Editing a minibinder against a bacterial Wzt C-terminal domain-containing protein

The target was a bacterial Wzt C-terminal domain-containing protein, with this sequence: MTQRPSALPIELVYSILCDDVRLEVGNKLTFVGVFSAIFVPHLPATILKFAVVHHWRGEGTYLSEVRILSPDRKQAIAASHPASFSIPPGGYADNVTIFANVTLPVTGTYVVQTLVNSALFHEQPLPVGLLSEEEARRFPLVPPIGDRVH

The starting design was a 65-residue minibinder: MTMLERMYEIGKEIAKRDDVESVSVDASKEGRAGFLTVVTKEKNGQIIINQIIKPLSEEEIELLN

Here is the predicted structure of the unmutated complex.
């Protein structure tokens, strides 16, 4: 997990991969199914849904983008459109980006990139691997819905 | 202009894009937050949902009563 040095008055406090995000009473978030890697019974695999949550502190108005690069970095397998967010002085902002129906073609370490104003700001790894035959028997998933086990 | 009204104006501009399936602006009094939600659908069947969540001011909370 790497945040690049920036001249902008903004800090990425955390970047979380999870299955879902819920807004709770009192302006709180619950992150459901936080993960650091994806394991599937076979590839290519289509992941039904997951979220990237960014918590920002600082001030100003910015455009954010989230991209997922293949392990060789030659292909963006998913990319969000730029989204405007603003941070009041002394405040914070929460951005939730949900990717659905994402196909992972190969094993390897994918890269989740966060861009601010079109410049690379942060990267984090997303390892994708295969379940062993024994592990696949322990986690019998219904294939038509999704192929993923965390 | 309130934060919610600004979100609504931003949402109207976003809704003009070809790849946008829906845009909504919602507020939760109990959650004390407003949110702008944009759903885009890519040609390859991917769906991307961007949600910007901001706390409501005390003034905005009172307006929702």
């Amino acid at each position: 997990m790497t945040q690049r040095p920036s001249a902008l008055p903004i800090e990425l406090v955390y970047s979380i991969l999870c299955d879902d995000v819920r807004l709770e009473v009192g302006n709180k978030l619950t992150f459901v199914g936080v993960f650091s890697a994806i394991f599937v019974p076979h590839l290519p695999a289509t992941i039904l849904k997951f979220a990237v949550v960014h918590h920002w502190r600082g001030e100003g108005t910015y455009l954010s983008e989230v991209r997922i690069l293949s392990p060789d970095r030659k292909q963006a397998i998913a990319a969000s459109h730029p989204a405007s967010f603003s941070i009041p002085p002394g405040g914070y902002a929460d951005n939730v980006t949900i990717f659905a129906n994402v196909t992972l073609p190969v094993t390897g370490t994918y890269v989740v990139q966060t861009l601010v104003n079109s410049a690379l700001f942060h990267e984090q790894p997303l390892p994708v691997g295969l379940l062993s035959e024994e592990e696949a028997r322990r986690f019998p998933l219904v294939p038509p819905i999704g192929d993923r086990v965390h | 202009m309130t934060m919610l009204e600004r979100m609504y104006e931003i949402g109207k501009e976003i809704a003009k894009r070809d790849d946008v399936e829906s845009v909504s602006v919602d507020a939760s009094k109990e959650g004390r937050a407003g949110f702008l939600t944009v759903v885009t659908k890519e040609k390859n069947g991917q769906i991307i949902i961007n949600q910007i969540i901001k706390p409501l001011s005390e003034e905005e909370i009172e307006l929702l009563n």

Nothing here was made or tested; all structures and binding effects were computed.

The binder's third strand lay along a target strand, with I47, I49, Q51 and I53 making backbone hydrogen bonds to target A100, I98, V96 and D94, respectively. Between these rungs, binder I48 rested on target S80 and F99, and I52 on target F85 and N95. Binder R17, D19, T40 and E42 gathered around target H81.

1. Swapping in R6E, T40I and E42D gave a weaker predicted binder than the start. Binder R6 had made no steady contact, while second-strand T40 had touched target H81 and E42 had hydrogen-bonded to it. The variant could not be placed reliably, so no single edit could be blamed.

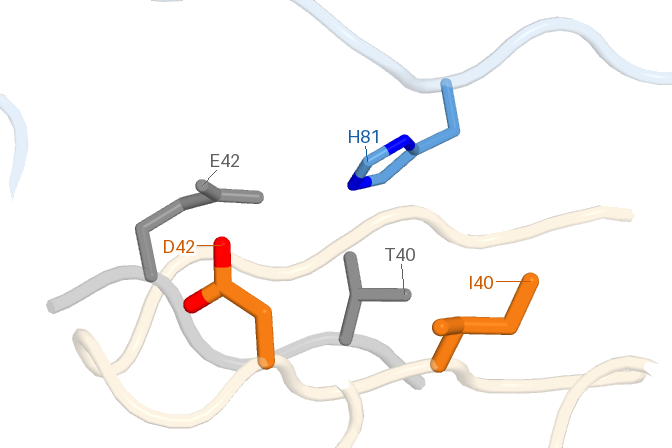
E42D and T40I overlaid on the earlier pose near target H81, with old side chains gray, new ones orange and target residues blue. Throughout, dashed lines are the polar contacts of just the one model drawn; some don't hold up in repeat predictions, and the text doesn't count them.

2. Once Q51I was made, the binder was predicted to grip more loosely than the start. Q51 had paired with target V96 through its backbone, which isoleucine could also do. The new pose was uncertain, and the contacts did not explain the loss.

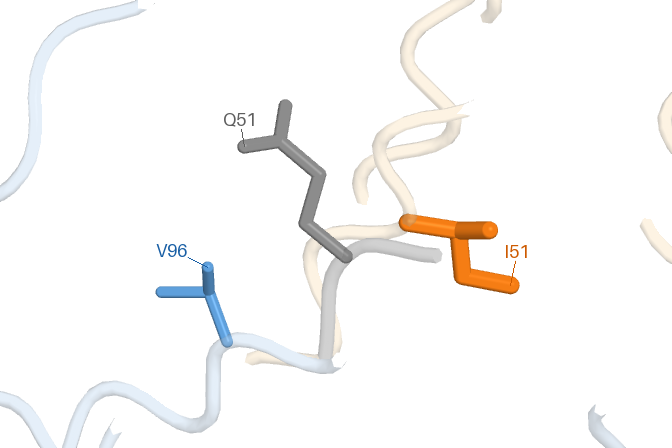
Q51I overlaid on the earlier pose beside target V96.

3. Introduced into the starting design, I48S was a setback for predicted binding. No dependable pose emerged. In the original arrangement, a small, polar serine probably could not replace isoleucine's nonpolar packing against target S80 and F99.

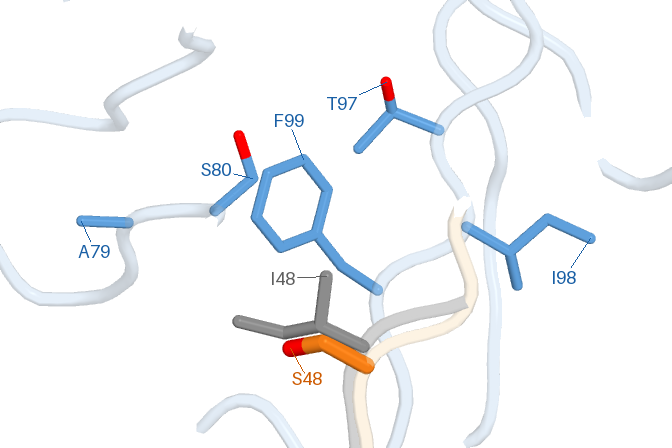
I48S overlaid on the earlier pose near target S80, T97 and F99.

4. With Q51H, predicted affinity went up. Histidine kept the backbone pairing with target V96 and also packed against it, suggesting that its flat ring suited this nonpolar spot. Binder A33, I53 and P55 gained contacts with target N27, D94 and P88, respectively, while E30 and G31 lost their backbone bonds to target G26 and N27. The edit was carried forward.

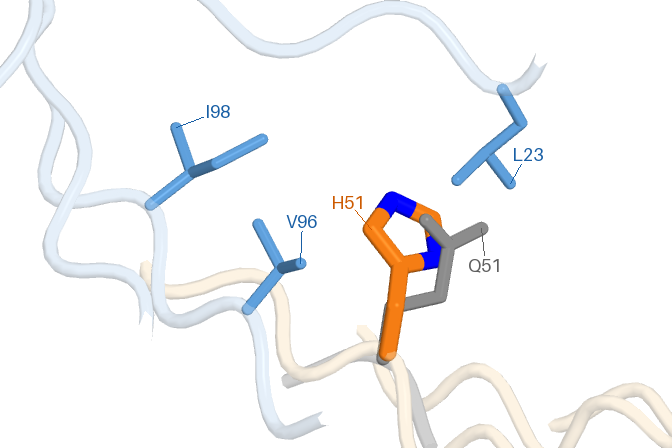
Q51H with target L23, V96 and I98.

5. Swapping in A33I left a far weaker predicted binder than the best design so far. The second-strand alanine had sat against target N27. A branched isoleucine may have crowded that spot, though the pose was too uncertain to show this.

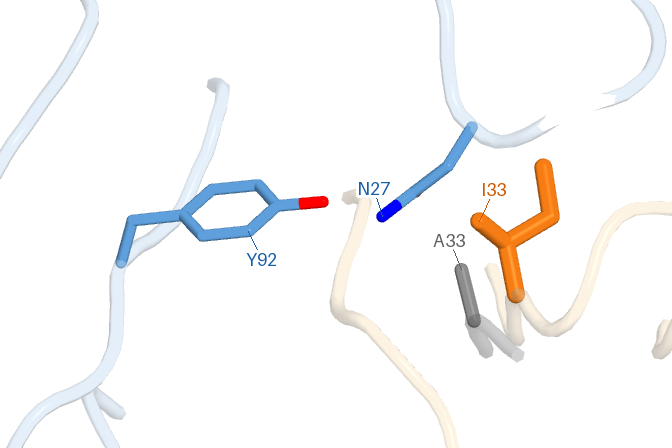
A33I with target N27 and Y92.

6. Once R6L, R17A and N50D were made, the modelled grip was far looser than that of the best design so far. Binder R6 had only grazed target T61, but R17 had hydrogen-bonded to target H81 and N50 to target T97. Removing the arginine side chain at 17 or adding a charge at 50 could have been costly, but the edits came together and yielded no reliable pose.

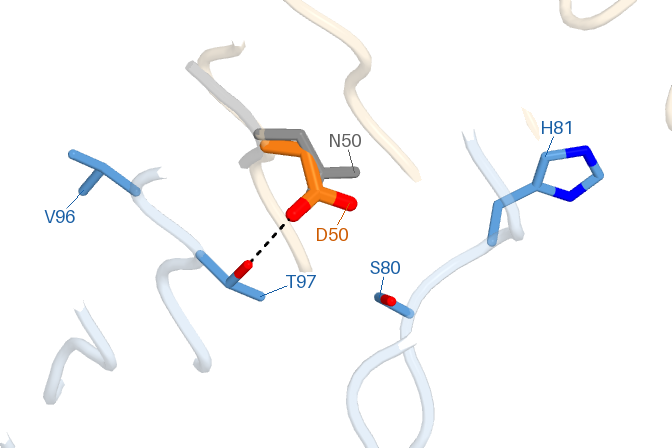
N50D with target S80, H81, V96 and T97.

7. Introduced together, R17E, F35Y and I48S were neutral for predicted binding and were not kept. The binder sat differently: residue 17 lost target H81, residue 35 moved from target L23 to N27, and residue 48 left target S80 and F99 to brush V96. Serine at 48, harmful alone, was thus tolerated in another context and pose.

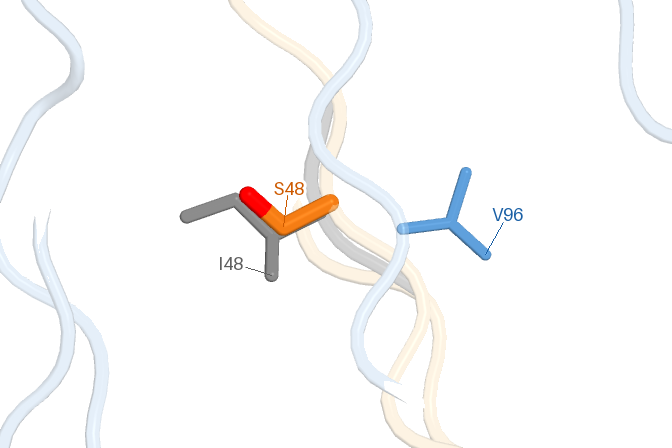
I48S near target V96, with the old binder overlaid on the new pose.

8. With I48V, N50W and H51Y, predicted affinity fell below that of the best design so far. The pose changed, and V48 met target D94 instead of S80 and F99. W50 traded the bond to target T97 for a nonpolar patch including target L23, L29 and I98, while Y51 lay against target A83 and T97. The large rings may have favored a shifted, poorer fit.

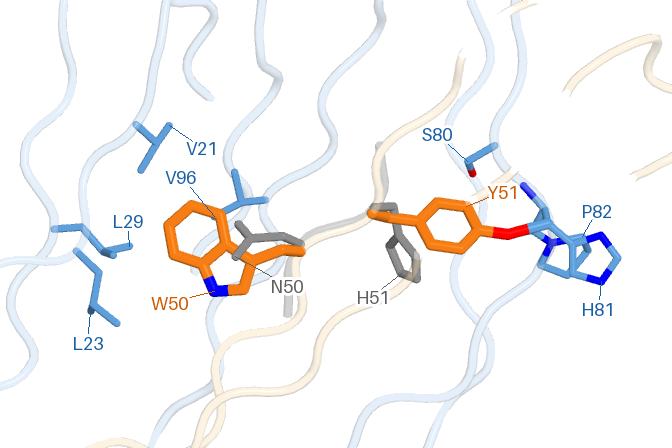
H51Y and N50W near target L23, L29 and V96, with the old binder overlaid on the new pose.

9. Swapping in M7Q, E42M and K54M produced a far stronger predicted binder. Positions 7 and 42 had lacked steady contacts in the best design so far; now Q7, on the first helix, hydrogen-bonded to the backbone of target S84, and M42 leaned on target H81. Residue 54 still touched the target only lightly. Binder M3 also settled onto target S84 and F85, and I14 onto target H81. Engaging the helix plausibly helped, though no edit could be credited alone. All three were kept.

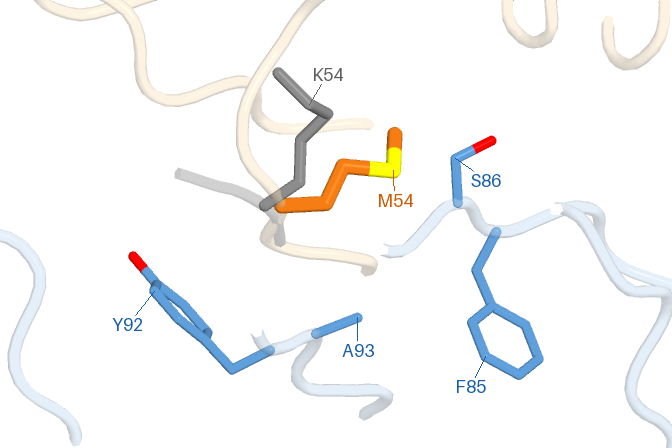
K54M with target F85, S86, Y92 and A93.

10. Once L63E was made, the binder was expected to grip about as tightly as the best design so far. This second-helix position had no steady target contact before or after, which probably explains the indifference, although binder Q7 and I10 gained contacts with target P82. The edit was dropped.

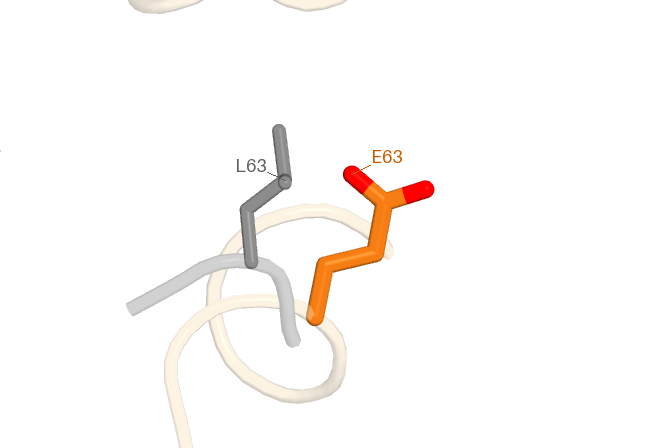
L63E, with the old binder overlaid on the new pose and no target residue close enough to draw.

11. Introduced into the best design so far, N50F set predicted binding back. Asparagine had touched target A83 and hydrogen-bonded to T97; phenylalanine contacted target S64, A83 and N95 but could not make that bond. The added packing apparently did not repay the loss.

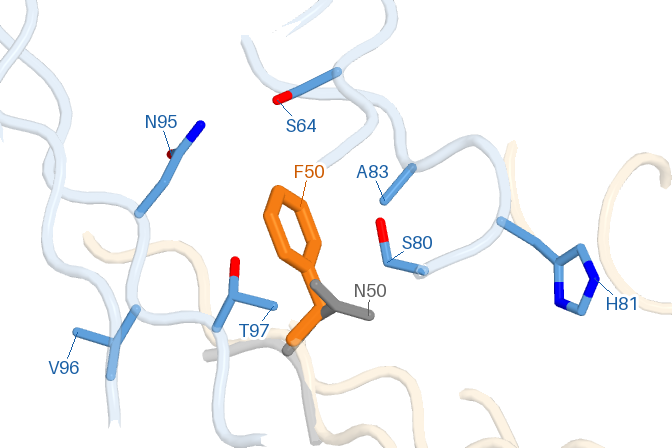
N50F with target S64, A83, N95 and T97.

12. With M3E, computed affinity dropped. Near the start of the first helix, glutamate retained methionine's contacts with target S84 and F85 and added hydrogen bonds to target S84, S86 and the F85 backbone. Pulling a charged group out of water may have cost more than those bonds returned.

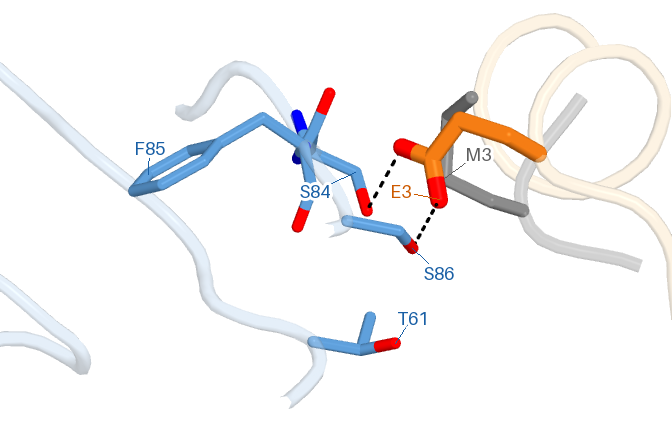
M3E with target S84, F85 and S86.

13. Swapping in I10V made a weaker predicted binder. On the first helix, isoleucine had skimmed target L63 and P82, whereas the shorter valine rested against P82. These contacts offered no clear reason for the decline.

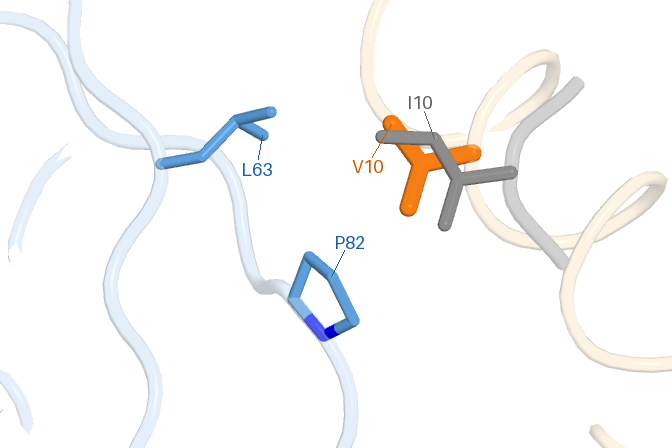
I10V with target L63 and P82.

14. Once M3T, Q7Y and P55W were made, the predicted grip loosened. T3 lost target F85 but hydrogen-bonded to S86, Y7 kept the bond to target S84 and added packing, and residue 55 moved from target P88 to Y92. Binder N50 also lost target A83 and T97, a possible indirect cost that could not be traced to one edit.

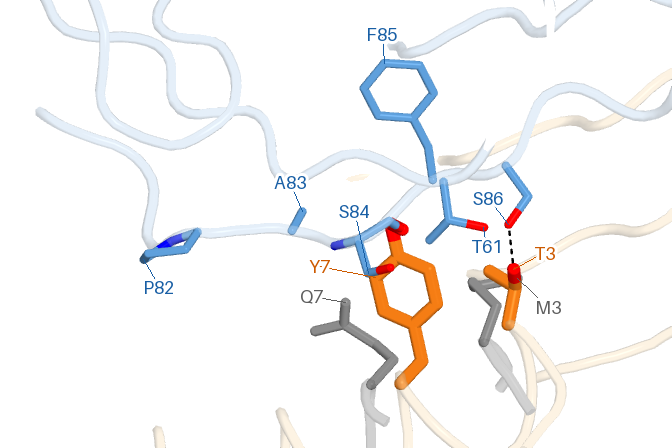
M3T and Q7Y with target A83, S84, F85 and S86.

15. Introduced together, I10F, I53Q and M54R were a setback for modelled binding. In an altered pose, F10 met target S84, R54 met target P88, and residue 53 paired its backbone with target Y92 instead of D94. That slip in strand pairing may have contributed.

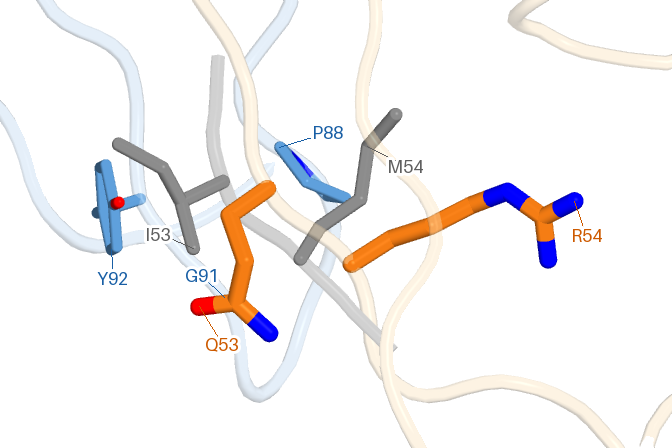
I53Q and M54R near target P88, G91 and Y92, with the old binder overlaid on the new pose.

16. With Q46R, predicted affinity fell sharply. Early in the third strand, arginine preserved glutamine's hydrogen bond to the backbone of target I77 but lost the packing against target A78. Its length or charge may have fitted poorly, though so small a contact change hardly explained so large a loss.

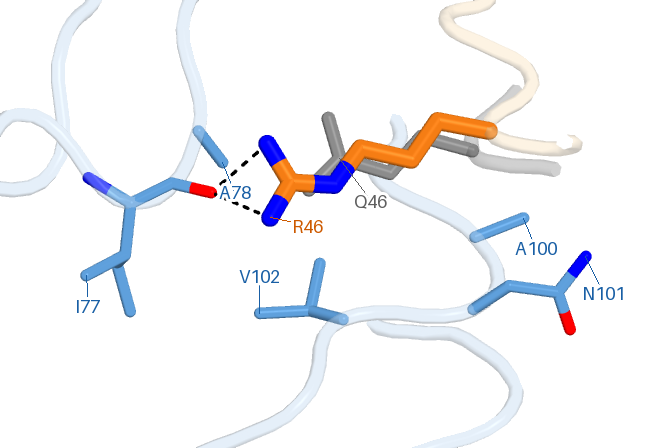
Q46R with target I77, A78 and N101.

17. Swapping in I53M left predicted binding level with the best design so far. Methionine maintained the backbone bond and packing with target D94 and also reached target L23 and L29. Either nonpolar side chain seemed adequate, and isoleucine stayed.

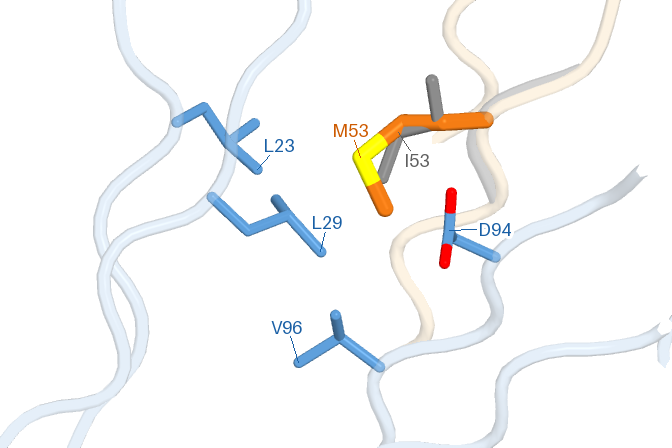
I53M with target L23, L29 and D94.

18. Once M3A was made, the binder was predicted to grip far more tightly than the best design so far. Alanine still touched target S84 and F85, and its backbone now hydrogen-bonded to S84. Binder Q7 gained a bond to the backbone of target P82 and packing on target A83 and S84, while N50 lost its A83 contact. The smaller side chain probably let the helix settle closer. The edit was kept.

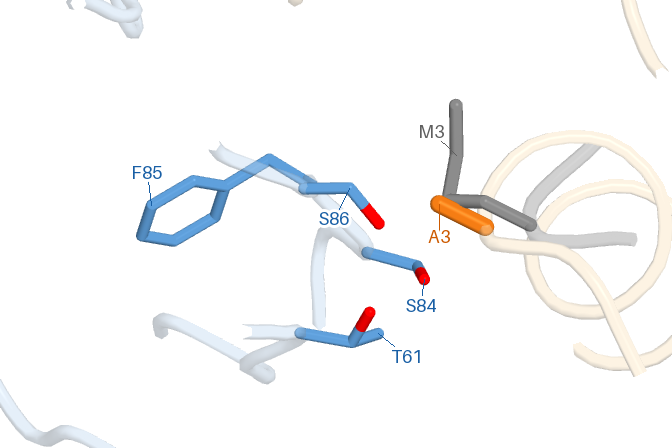
M3A with target S84, F85 and S86.

The best design overall carried M3A, M7Q, E42M, Q51H and K54M. It was predicted to bind far better than the start, with a confidently modelled interface. Its sequence was: MTALERQYEIGKEIAKRDDVESVSVDASKEGRAGFLTVVTKMKNGQIIINHIIMPLSEEEIELLN

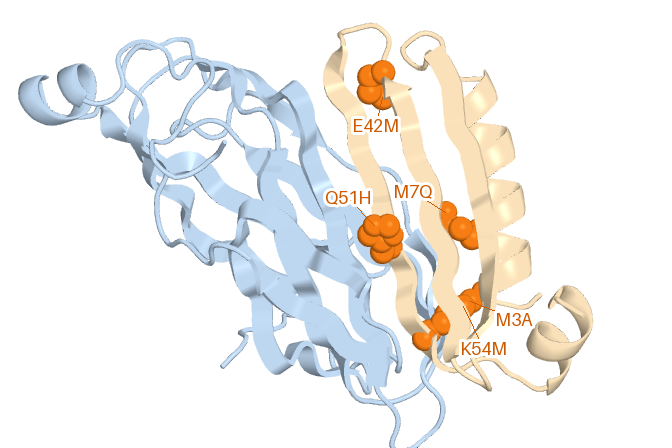
The final complex, with the target pale blue, the binder pale orange and side chains that differ from the start as orange spheres.

The predictions favored a binder whose third strand paired, through positions 47, 49, 51 and 53, with target A100, I98, V96 and D94. Along that strand they favored glutamine at 46 for target I77 and A78, nonpolar isoleucine at 48 for target S80 and F99, and asparagine at 50 to hydrogen-bond with target T97. Histidine suited position 51 beside target V96, and either isoleucine or methionine served at 53.

They also favored a first helix lying against target P82 through F85, with a small alanine at 3, a hydrogen-bonding glutamine at 7 and isoleucine at 10. Binder I14, R17 and M42 surrounded target H81, and M54 lay on target F85 and S86, although Q7, M42 and M54 were supported only as a group.

The predictions argued against isoleucine at 33 or 51, arginine at 46, large rings at 50, glutamate at 3 and valine at 10. Extra contacts alone did not ensure better predicted binding, and none of the variants that settled into a different pose improved on the design it came from.